The target is a NifB/NifX family molybdenum-iron cluster-binding protein from an uncultured Cohaesibacter species.

Target sequence: MKIAISTTGNDLSAPVEPKFGRTPYFLIFDTETNTFELIENTMREATGGAGIKAAETIVKRKAQCVITGDCGPKALHALKRSGIKILSAKDVLVSEAIDLCHSNALIEL

Starting nanobody, numbered sequentially rather than by an antibody scheme: EVQLVESGGGVVQPGGSLRLSCVASRITYPLGFMAWYRQTPGNQRDWLATITRSDLMIYADSVKGRFTVSRDNAKNTVYLQMNSLRPEDTALYYCRDDRRGYWGQGTLVTVSS

Backbone model:
Amino acid sequence: MKIAISTTGNDLSAPVEPKFGRTPYFLIFDTETNTFELIENTMREATGGAGIKAAETIVKRKAQCVITGDCGPKALHALKRSGIKILSAKDVLVSEAIDLCHSNALIEL
Amino acid sequence: EVQLVESGGGVVQPGGSLRLSCVASRITYPLGFMAWYRQTPGNQRDWLATITRSDLMIYADSVKGRFTVSRDNAKNTVYLQMNSLRPEDTALYYCRDDRRGYWGQGTLVTVSS
């Protein structure tokens, strides 16, 4: 399963970014291989629709789950319509969010 | 007051193995999210491996299959087993307590023929 995590940094020690559409990076974690790739969110500065464009990126990368702090209503609807589960993680590192997700301890948005 | 001390570095031939240790002293809490990094002169520290509180182990592509992270909570110690070492693995190796941001002082690994 592929999990997309909004983050401000480039490794697992970075914090989860609260804002889905404006996050600098998405970290795509693969639970089958325990590896990740880092994707720069090049649309984070769009004058409108940053959340929708971010959601399109996640869908194209075939993630089944998103971990973020918050998600705007348009992006949330787009992700849910695509069958993507959205989980909230606040004040945690990427590594902590992965661990909490593994234990089903995150709240679905 | 927590101190992280790495050890086990040294000189080894290509293809060789080393086991690094990171001992946390004066710790008042269980070790949680621990990571290994390395640094060559003039460069940023590169992430290598993370072990989570639940013992999930995650590796950088450059070391996956060659390096193994583990821990012994009774000894407040995290390990990095390094196999099939290559000259490009020559670096100063650090452990880090990710939640608290503490770094050790590092242990030098030199891989040369």
């Amino acid at each position: 399963m592929k999990i997309a995590i909004s983050t401000t940094g480039n490794d697992l020690s970075a914090p989860v970014e609260p804002k889905f559409g404006r996050t600098p990076y998405f970290l795509i974690f693969d639970t089958e291989t325990n590896t990740f790739e880092l994707i720069e969110n090049t649309m984070r500065e769009a004058t409108g629709g940053a959340g929708i464009k971010a959601a399109e990126t996640i869908v194209k990368r075939k993630a089944q789950c998103v971990i973020t702090g918050d998600c705007g209503p348009k992006a949330l609807h787009a992700l849910k319509r695509s069958g993507i589960k959205i989980l909230s993680a606040k004040d945690v590192l990427v590594s902590e969010a992965i661990d909490l997700c593994h234990s089903n301890a995150l709240i679905e948005l | 007051e927590v101190q992280l001390v790495e050890s086990g570095g040294g000189v080894v031939q290509p293809g060789g193995s080393l086991r690094l240790s990171c001992v946390a002293s004066r710790i008042t809490y269980p070790l949680g999210f621990m990571a290994w990094y390395r640094q060559t002169p003039g460069n940023q520290r590169d992430w290598l491996a993370t072990i989570t509180r639940s013992d999930l182990m995650i590796y950088a592509d450059s070391v996956k299959g060659r390096f193994t992270v583990s821990r012994d909570n009774a000894k407040n110690t995290v390990y990095l087993q390094m196999n099939s070492l290559r000259p490009e693995d020559t670096a100063l190796y650090y452990c880090r307590d990710d939640r608290r941001g503490y770094w050790g002082q590092g242990t030098l690994v030199t891989v040369s023929s």

All structures here are computed, and the effect of each substitution is inferred from those predictions rather than measured.

Problem. Binder T52, in CDR2, lies against target D99 and hydrogen-bonds to it. What does T52A do?

Solution. Predicted binding is weaker, so the starting design remains the incumbent, the best so far. Alanine still touches D99 but has no hydroxyl to offer it, a likely cost. Other contacts shift too, with binder Y37 losing its hydrogen bonds to target D11 and S13.

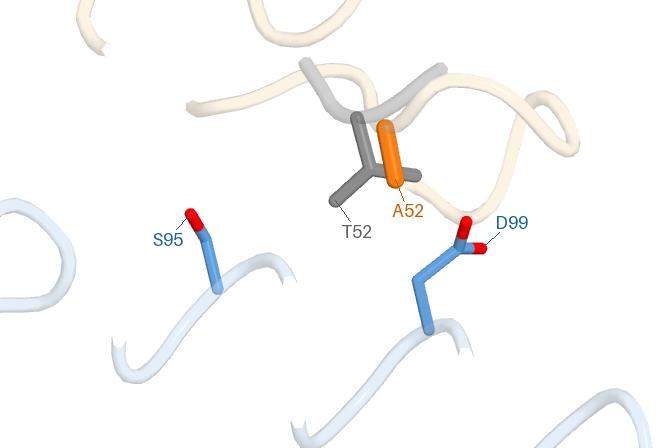
T52A near target S95 and D99, with the old side chain gray, the new one orange and target residues blue. In every panel, a dashed line is a polar contact in that particular model; some don't hold up in repeat predictions, and the text doesn't count them.

Problem. Binder F33, in CDR1, rests on the target helix at S95, E96 and D99. How does F33Y fare?

Solution. It outperforms the incumbent in silico by a wide margin and replaces it. Tyrosine keeps the ring's contacts and adds a hydrogen bond to D99. Its hydroxyl probably satisfies the carboxylate without sacrificing fit.

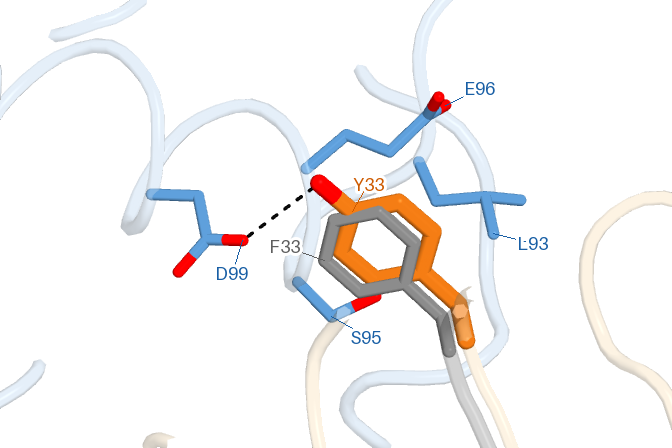
F33Y with target L93, S95, E96 and D99.

Problem. In CDR2, binder T50 touches target L12, while Y59 has no consistent target contact. What follows from T50A with Y59K?

Solution. Predicted binding is much weaker, and the pair is dropped. The nanobody can no longer be placed reliably on the target. Trimming the contact with L12 may matter, but either substitution could be responsible.

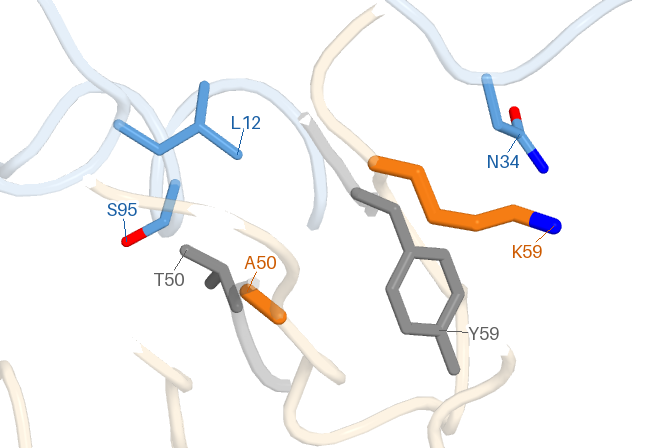
T50A and Y59K with target L12, N34 and S95.

Problem. Binder G32, in CDR1, makes no lasting target contact, and T52 hydrogen-bonds to target D99. What happens with G32L and T52M together?

Solution. Predicted binding is stronger, and this becomes the incumbent. Methionine gives up the hydrogen bond but lies against both S95 and D99, while L32 stays off the target. Broader coverage of the helix may help, as may a less flexible CDR1, but the step cannot separate them.

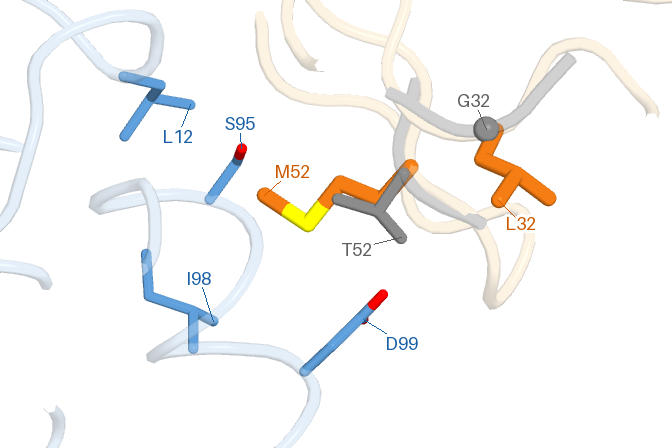
G32L and T52M with target L12, S95, I98 and D99.

Problem. Binder R53, in CDR2, only grazes target D99. Does R53K matter?

Solution. Predicted binding is essentially unchanged, and the incumbent stays. Lysine keeps the positive charge and is just as peripheral to D99.

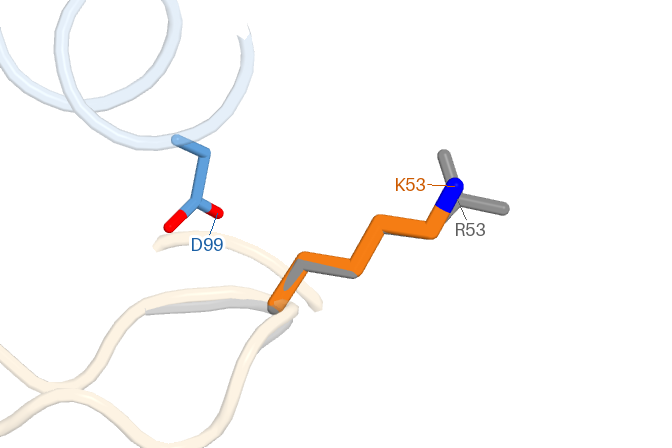
R53K beside target D99.

Problem. Binder Y33 covers target S95, E96 and D99, hydrogen-bonding to the last, and T50 meets target L12. What comes of Y33E with T50N?

Solution. The pair underperforms badly in silico and is discarded. N50 still meets L12. E33 hydrogen-bonds to S95 and touches E96, but brings a negative charge close to D99. Repulsion and the missing ring are plausible causes, though T50N may contribute.

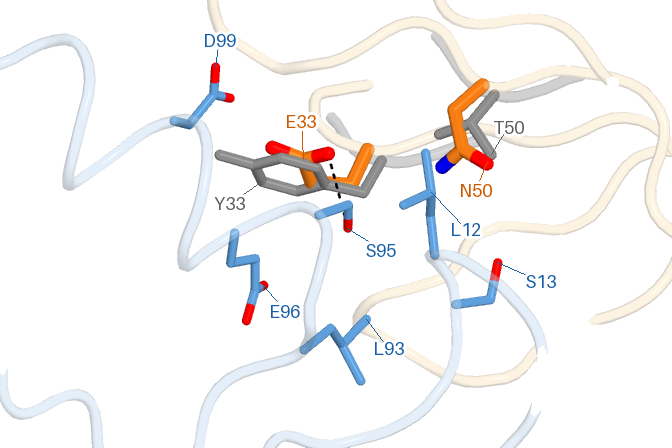
Y33E and T50N with target L12, S13, S95, E96 and D99.

Problem. Binder I58, in CDR2, sits against target L12, F29 and N34, while R99, in CDR3, forms a salt bridge with target E96. How do I58L and R99Y fare together?

Solution. Predicted binding is far weaker, so neither is kept. L58 loses N34, and Y99 touches E96 without a charge to pair with it. Binder D98 also loses its hydrogen bond to target S13. The broken salt bridge is a reasonable suspect, though it is not tested alone.

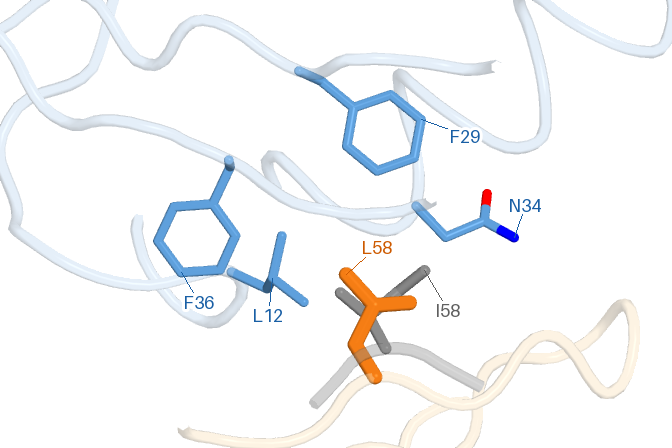
I58L with target L12, F29, N34 and F36.

Problem. Binder Y33 lies over target S95 and the acidic E96 and D99. What does Y33R do?

Solution. The variant falls far below the incumbent in silico, and no dependable binding arrangement emerges. Opposite charge is evidently not enough here; the flat ring probably supplies a fit that flexible arginine cannot.

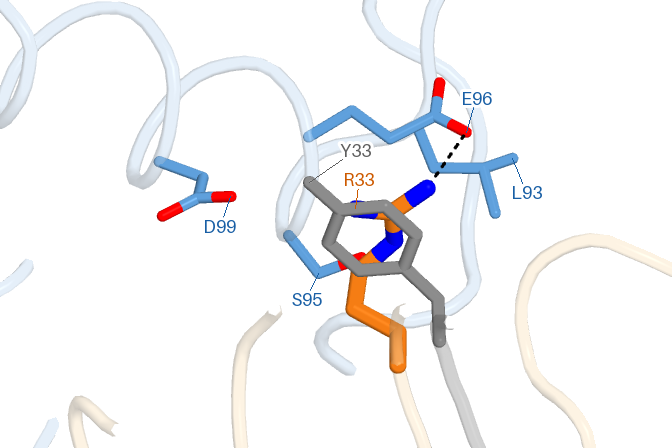
Y33R with target L93, S95, E96 and D99.

Problem. Binder S54, in CDR2, hydrogen-bonds to target D99 through both backbone and side chain. What is the effect of S54Y?

Solution. Predicted binding weakens, and serine stays. Tyrosine only brushes D99, and the hydrogen bonds vanish. Its bulk likely prevents the close approach that serine allows.

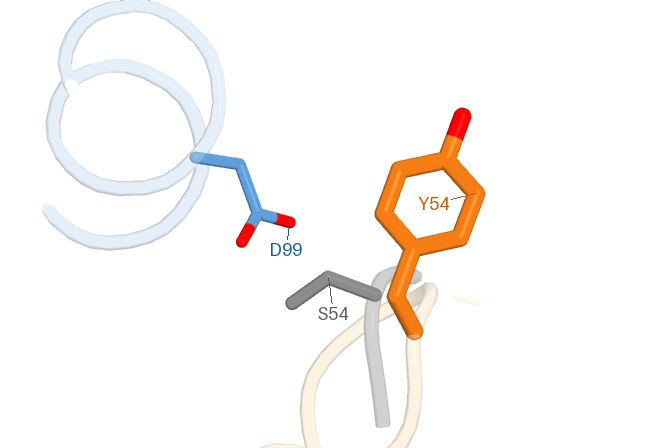
S54Y beside target D99.

Problem. Binder Y33 spans target S95, E96 and D99. How does Y33V compare?

Solution. It underperforms heavily in silico and is set aside. Valine scarcely reaches S95 and E96 and loses D99 altogether. It seems too short to cover the helix, and it has no hydroxyl to donate a hydrogen bond.

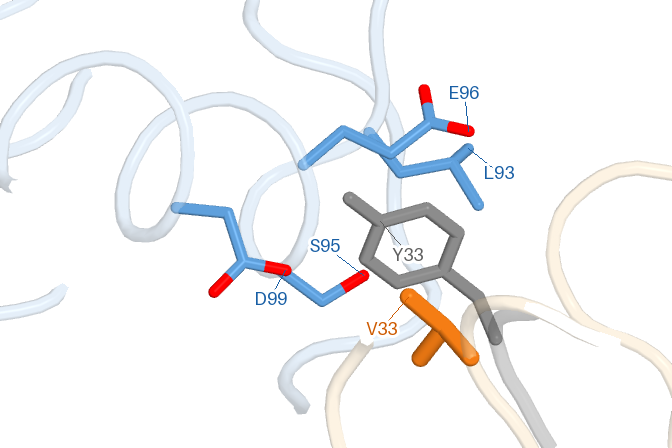
Y33V with target L93, S95, E96 and D99.

Problem. Binder R96, at the base of CDR3, makes only glancing contact with target S13. What does R96Q change?

Solution. Predicted binding is much weaker, so arginine is retained. Glutamine's contact with S13 is equally faint, and binder Y37 no longer nestles against target D11. These changes hardly explain so large a drop. Arginine may support CDR3 or complement the target's acidic surface.

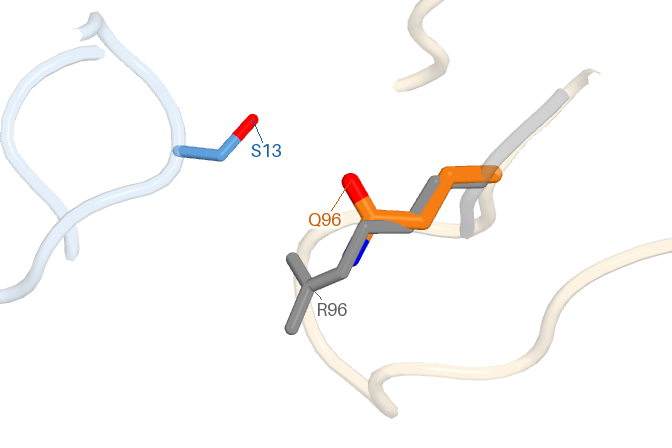
R96Q beside target S13.

Problem. Binder M52 lies along target S95 and D99. What happens with M52I?

Solution. The variant greatly underperforms the incumbent in silico and is not kept. Isoleucine touches the same residues, binder R53 gains a salt bridge to D99, and binder I58 loses target N34. The contacts give no clear explanation, though a branched side chain may fit less well than pliable methionine.

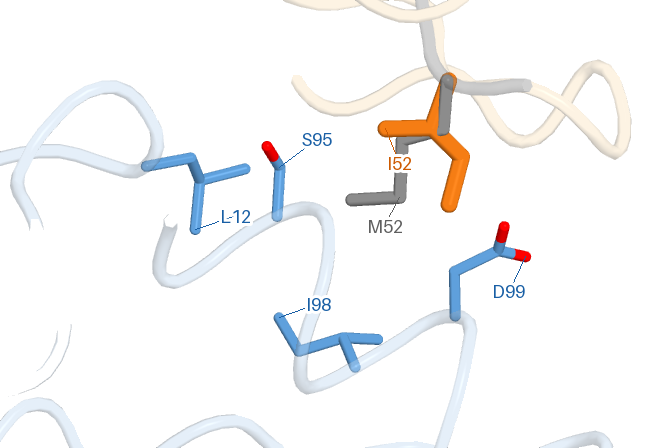
M52I with target L12, S95, I98 and D99.

Problem. Binder R53 sits at the fringe of target D99. What about R53A?

Solution. The two designs are about level in silico, and the incumbent stands. A53 hydrogen-bonds to D99 through its backbone, which needs no particular side chain. Together with R53K, this suggests that arginine contributes little here.

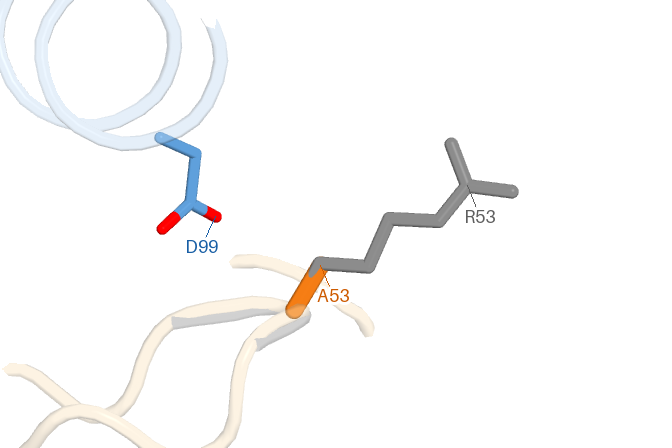
R53A beside target D99.

Problem. Binder Y33 engages target S95, E96 and D99, and I58 engages target L12, F29 and N34. What results from Y33H with I58H?

Solution. Predicted binding drops sharply, and both are rejected. The complex is too uncertain to read contacts from. Histidine may be too short to replace tyrosine, too polar beside L12 and F29, or both.

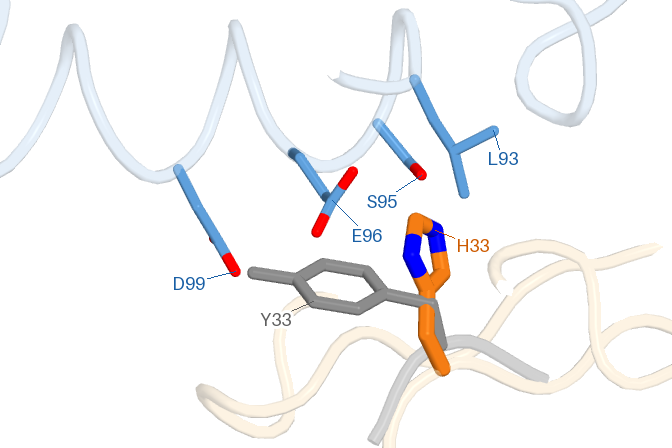
Y33H, overlaid on the incumbent's pose, with target L93, S95, E96 and D99.

Problem. Binder S54 hydrogen-bonds to target D99, while I58 contacts target L12, F29 and N34. How do S54Q and I58M perform together?

Solution. They underperform by a large margin in silico and are dropped. M58 extends its reach to target T35 and F36, but Q54 merely skims D99, and binder K64 loses its hydrogen bond to the backbone of target T33. The lost hydrogen bonds may outweigh the wider contact, although neither substitution is isolated.

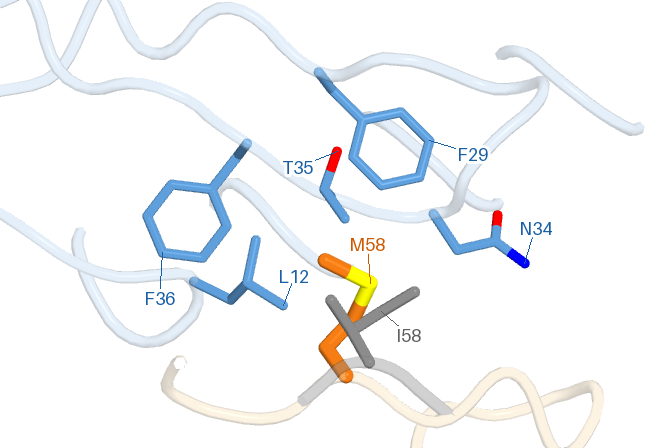
I58M with target L12, F29, N34, T35 and F36.

Problem. Binder Y33 rests on target S95, E96 and D99, and D98, in CDR3, hydrogen-bonds to target S13. What does Y33R with D98S do?

Solution. Predicted binding is far weaker, leaving the incumbent in place. The nanobody's position on the target is again unresolved. Y33R does this by itself, so the step shows only that D98S fails to rescue it.

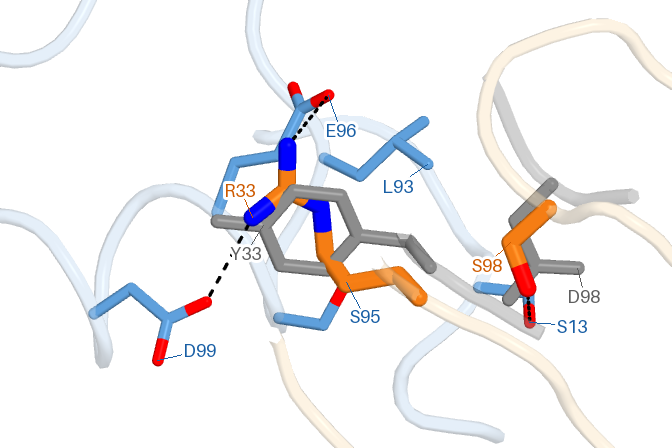
Y33R and D98S with target S13, S95, E96 and D99.

Problem. Binder L32 has no regular target contact, and M52 touches target S95 and D99. What follows from L32D with M52T?

Solution. The pair markedly underperforms in silico and is discarded. T52 regains its hydrogen bond to D99 but loses S95, and D32 stays off the target. The hydrogen bonds from binder Y37 to target D11 and binder D98 to target S13 also disappear. Reduced helix coverage or added negative charge near an acidic face could be to blame.

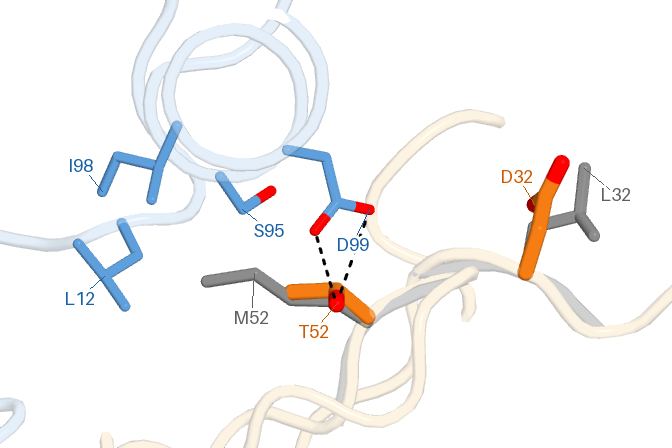
L32D and M52T with target L12, S95, I98 and D99.

Problem. Binder A35, at the end of CDR1, lightly touches target S13. What is the effect of A35S?

Solution. Predicted binding holds roughly steady, and alanine stays. Serine is similarly small and just as marginal a contact. S13 now hydrogen-bonds to binder R96 instead of binder D98, an exchange that may even out.

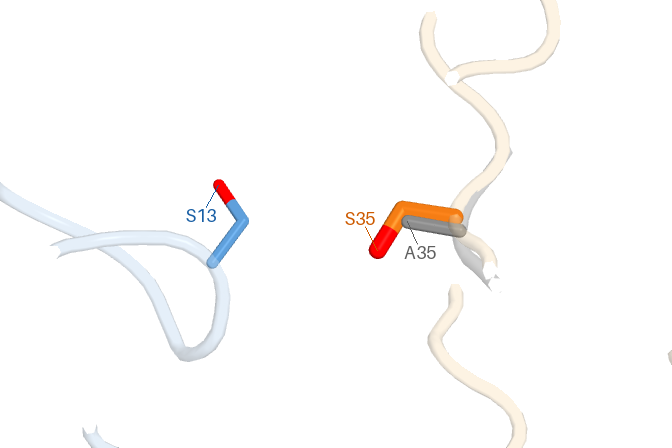
A35S beside target S13.

Problem. Binder S54 holds target D99 with backbone and side-chain hydrogen bonds. How does S54T fare?

Solution. It underperforms in silico, so serine is kept. Threonine touches D99 and preserves the side-chain hydrogen bond, but the backbone one is lost. The extra methyl group probably disturbs the loop's approach.

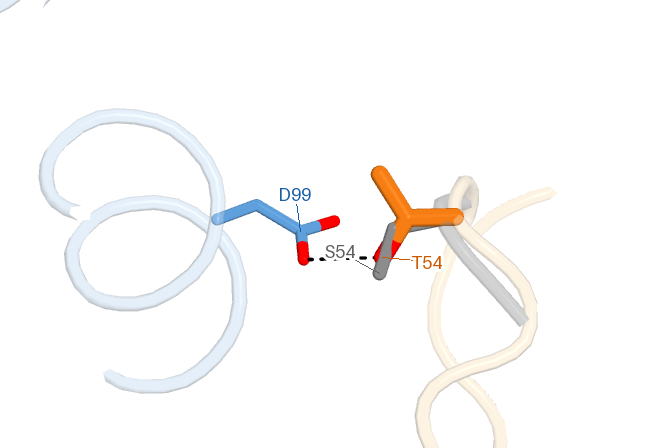
S54T beside target D99.

The best design overall carries G32L, F33Y and T52M. Its predicted binding is much stronger than the starting nanobody's, and its interface is modelled with confidence.

Final sequence: EVQLVESGGGVVQPGGSLRLSCVASRITYPLLYMAWYRQTPGNQRDWLATIMRSDLMIYADSVKGRFTVSRDNAKNTVYLQMNSLRPEDTALYYCRDDRRGYWGQGTLVTVSS

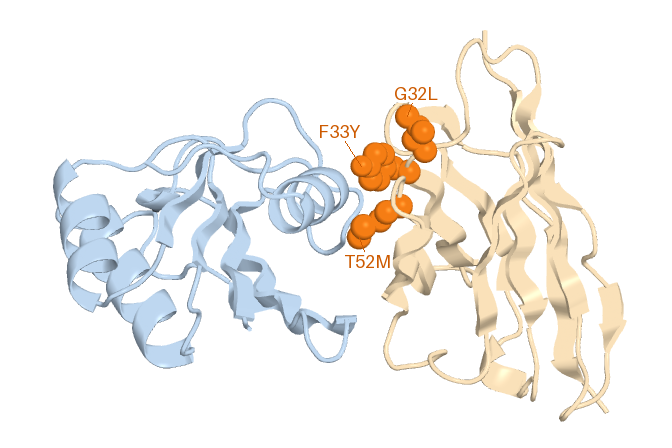
The final complex, with the target pale blue, the binder pale orange and side chains that differ from the start as orange spheres.

The predictions favor a binder that closely covers the target helix at S95, E96 and D99. Binder position 33 does best with tyrosine, combining a broad ring with a hydrogen bond to D99. Position 54 prefers small serine, whose backbone and hydroxyl both reach that aspartate. Flexible methionine is favored at 52, alongside L32, and binder R99 supplies a salt bridge to target E96.

Beside the helix, the best design meets target L12, F29 and F36 with nonpolar surface from binder W47, T50 and I58. Binder Y37, D98 and K64 add hydrogen bonds at target D11, S13 and T33. The individual importance of these contacts is not established.

The predictions argue against arginine or valine at binder 33, probably acid there too, isoleucine or alanine at 52, and side chains larger than serine at 54. They also favor keeping binder R96 despite its faint contact, while binder 53 tolerates lysine or alanine and binder 35 tolerates serine.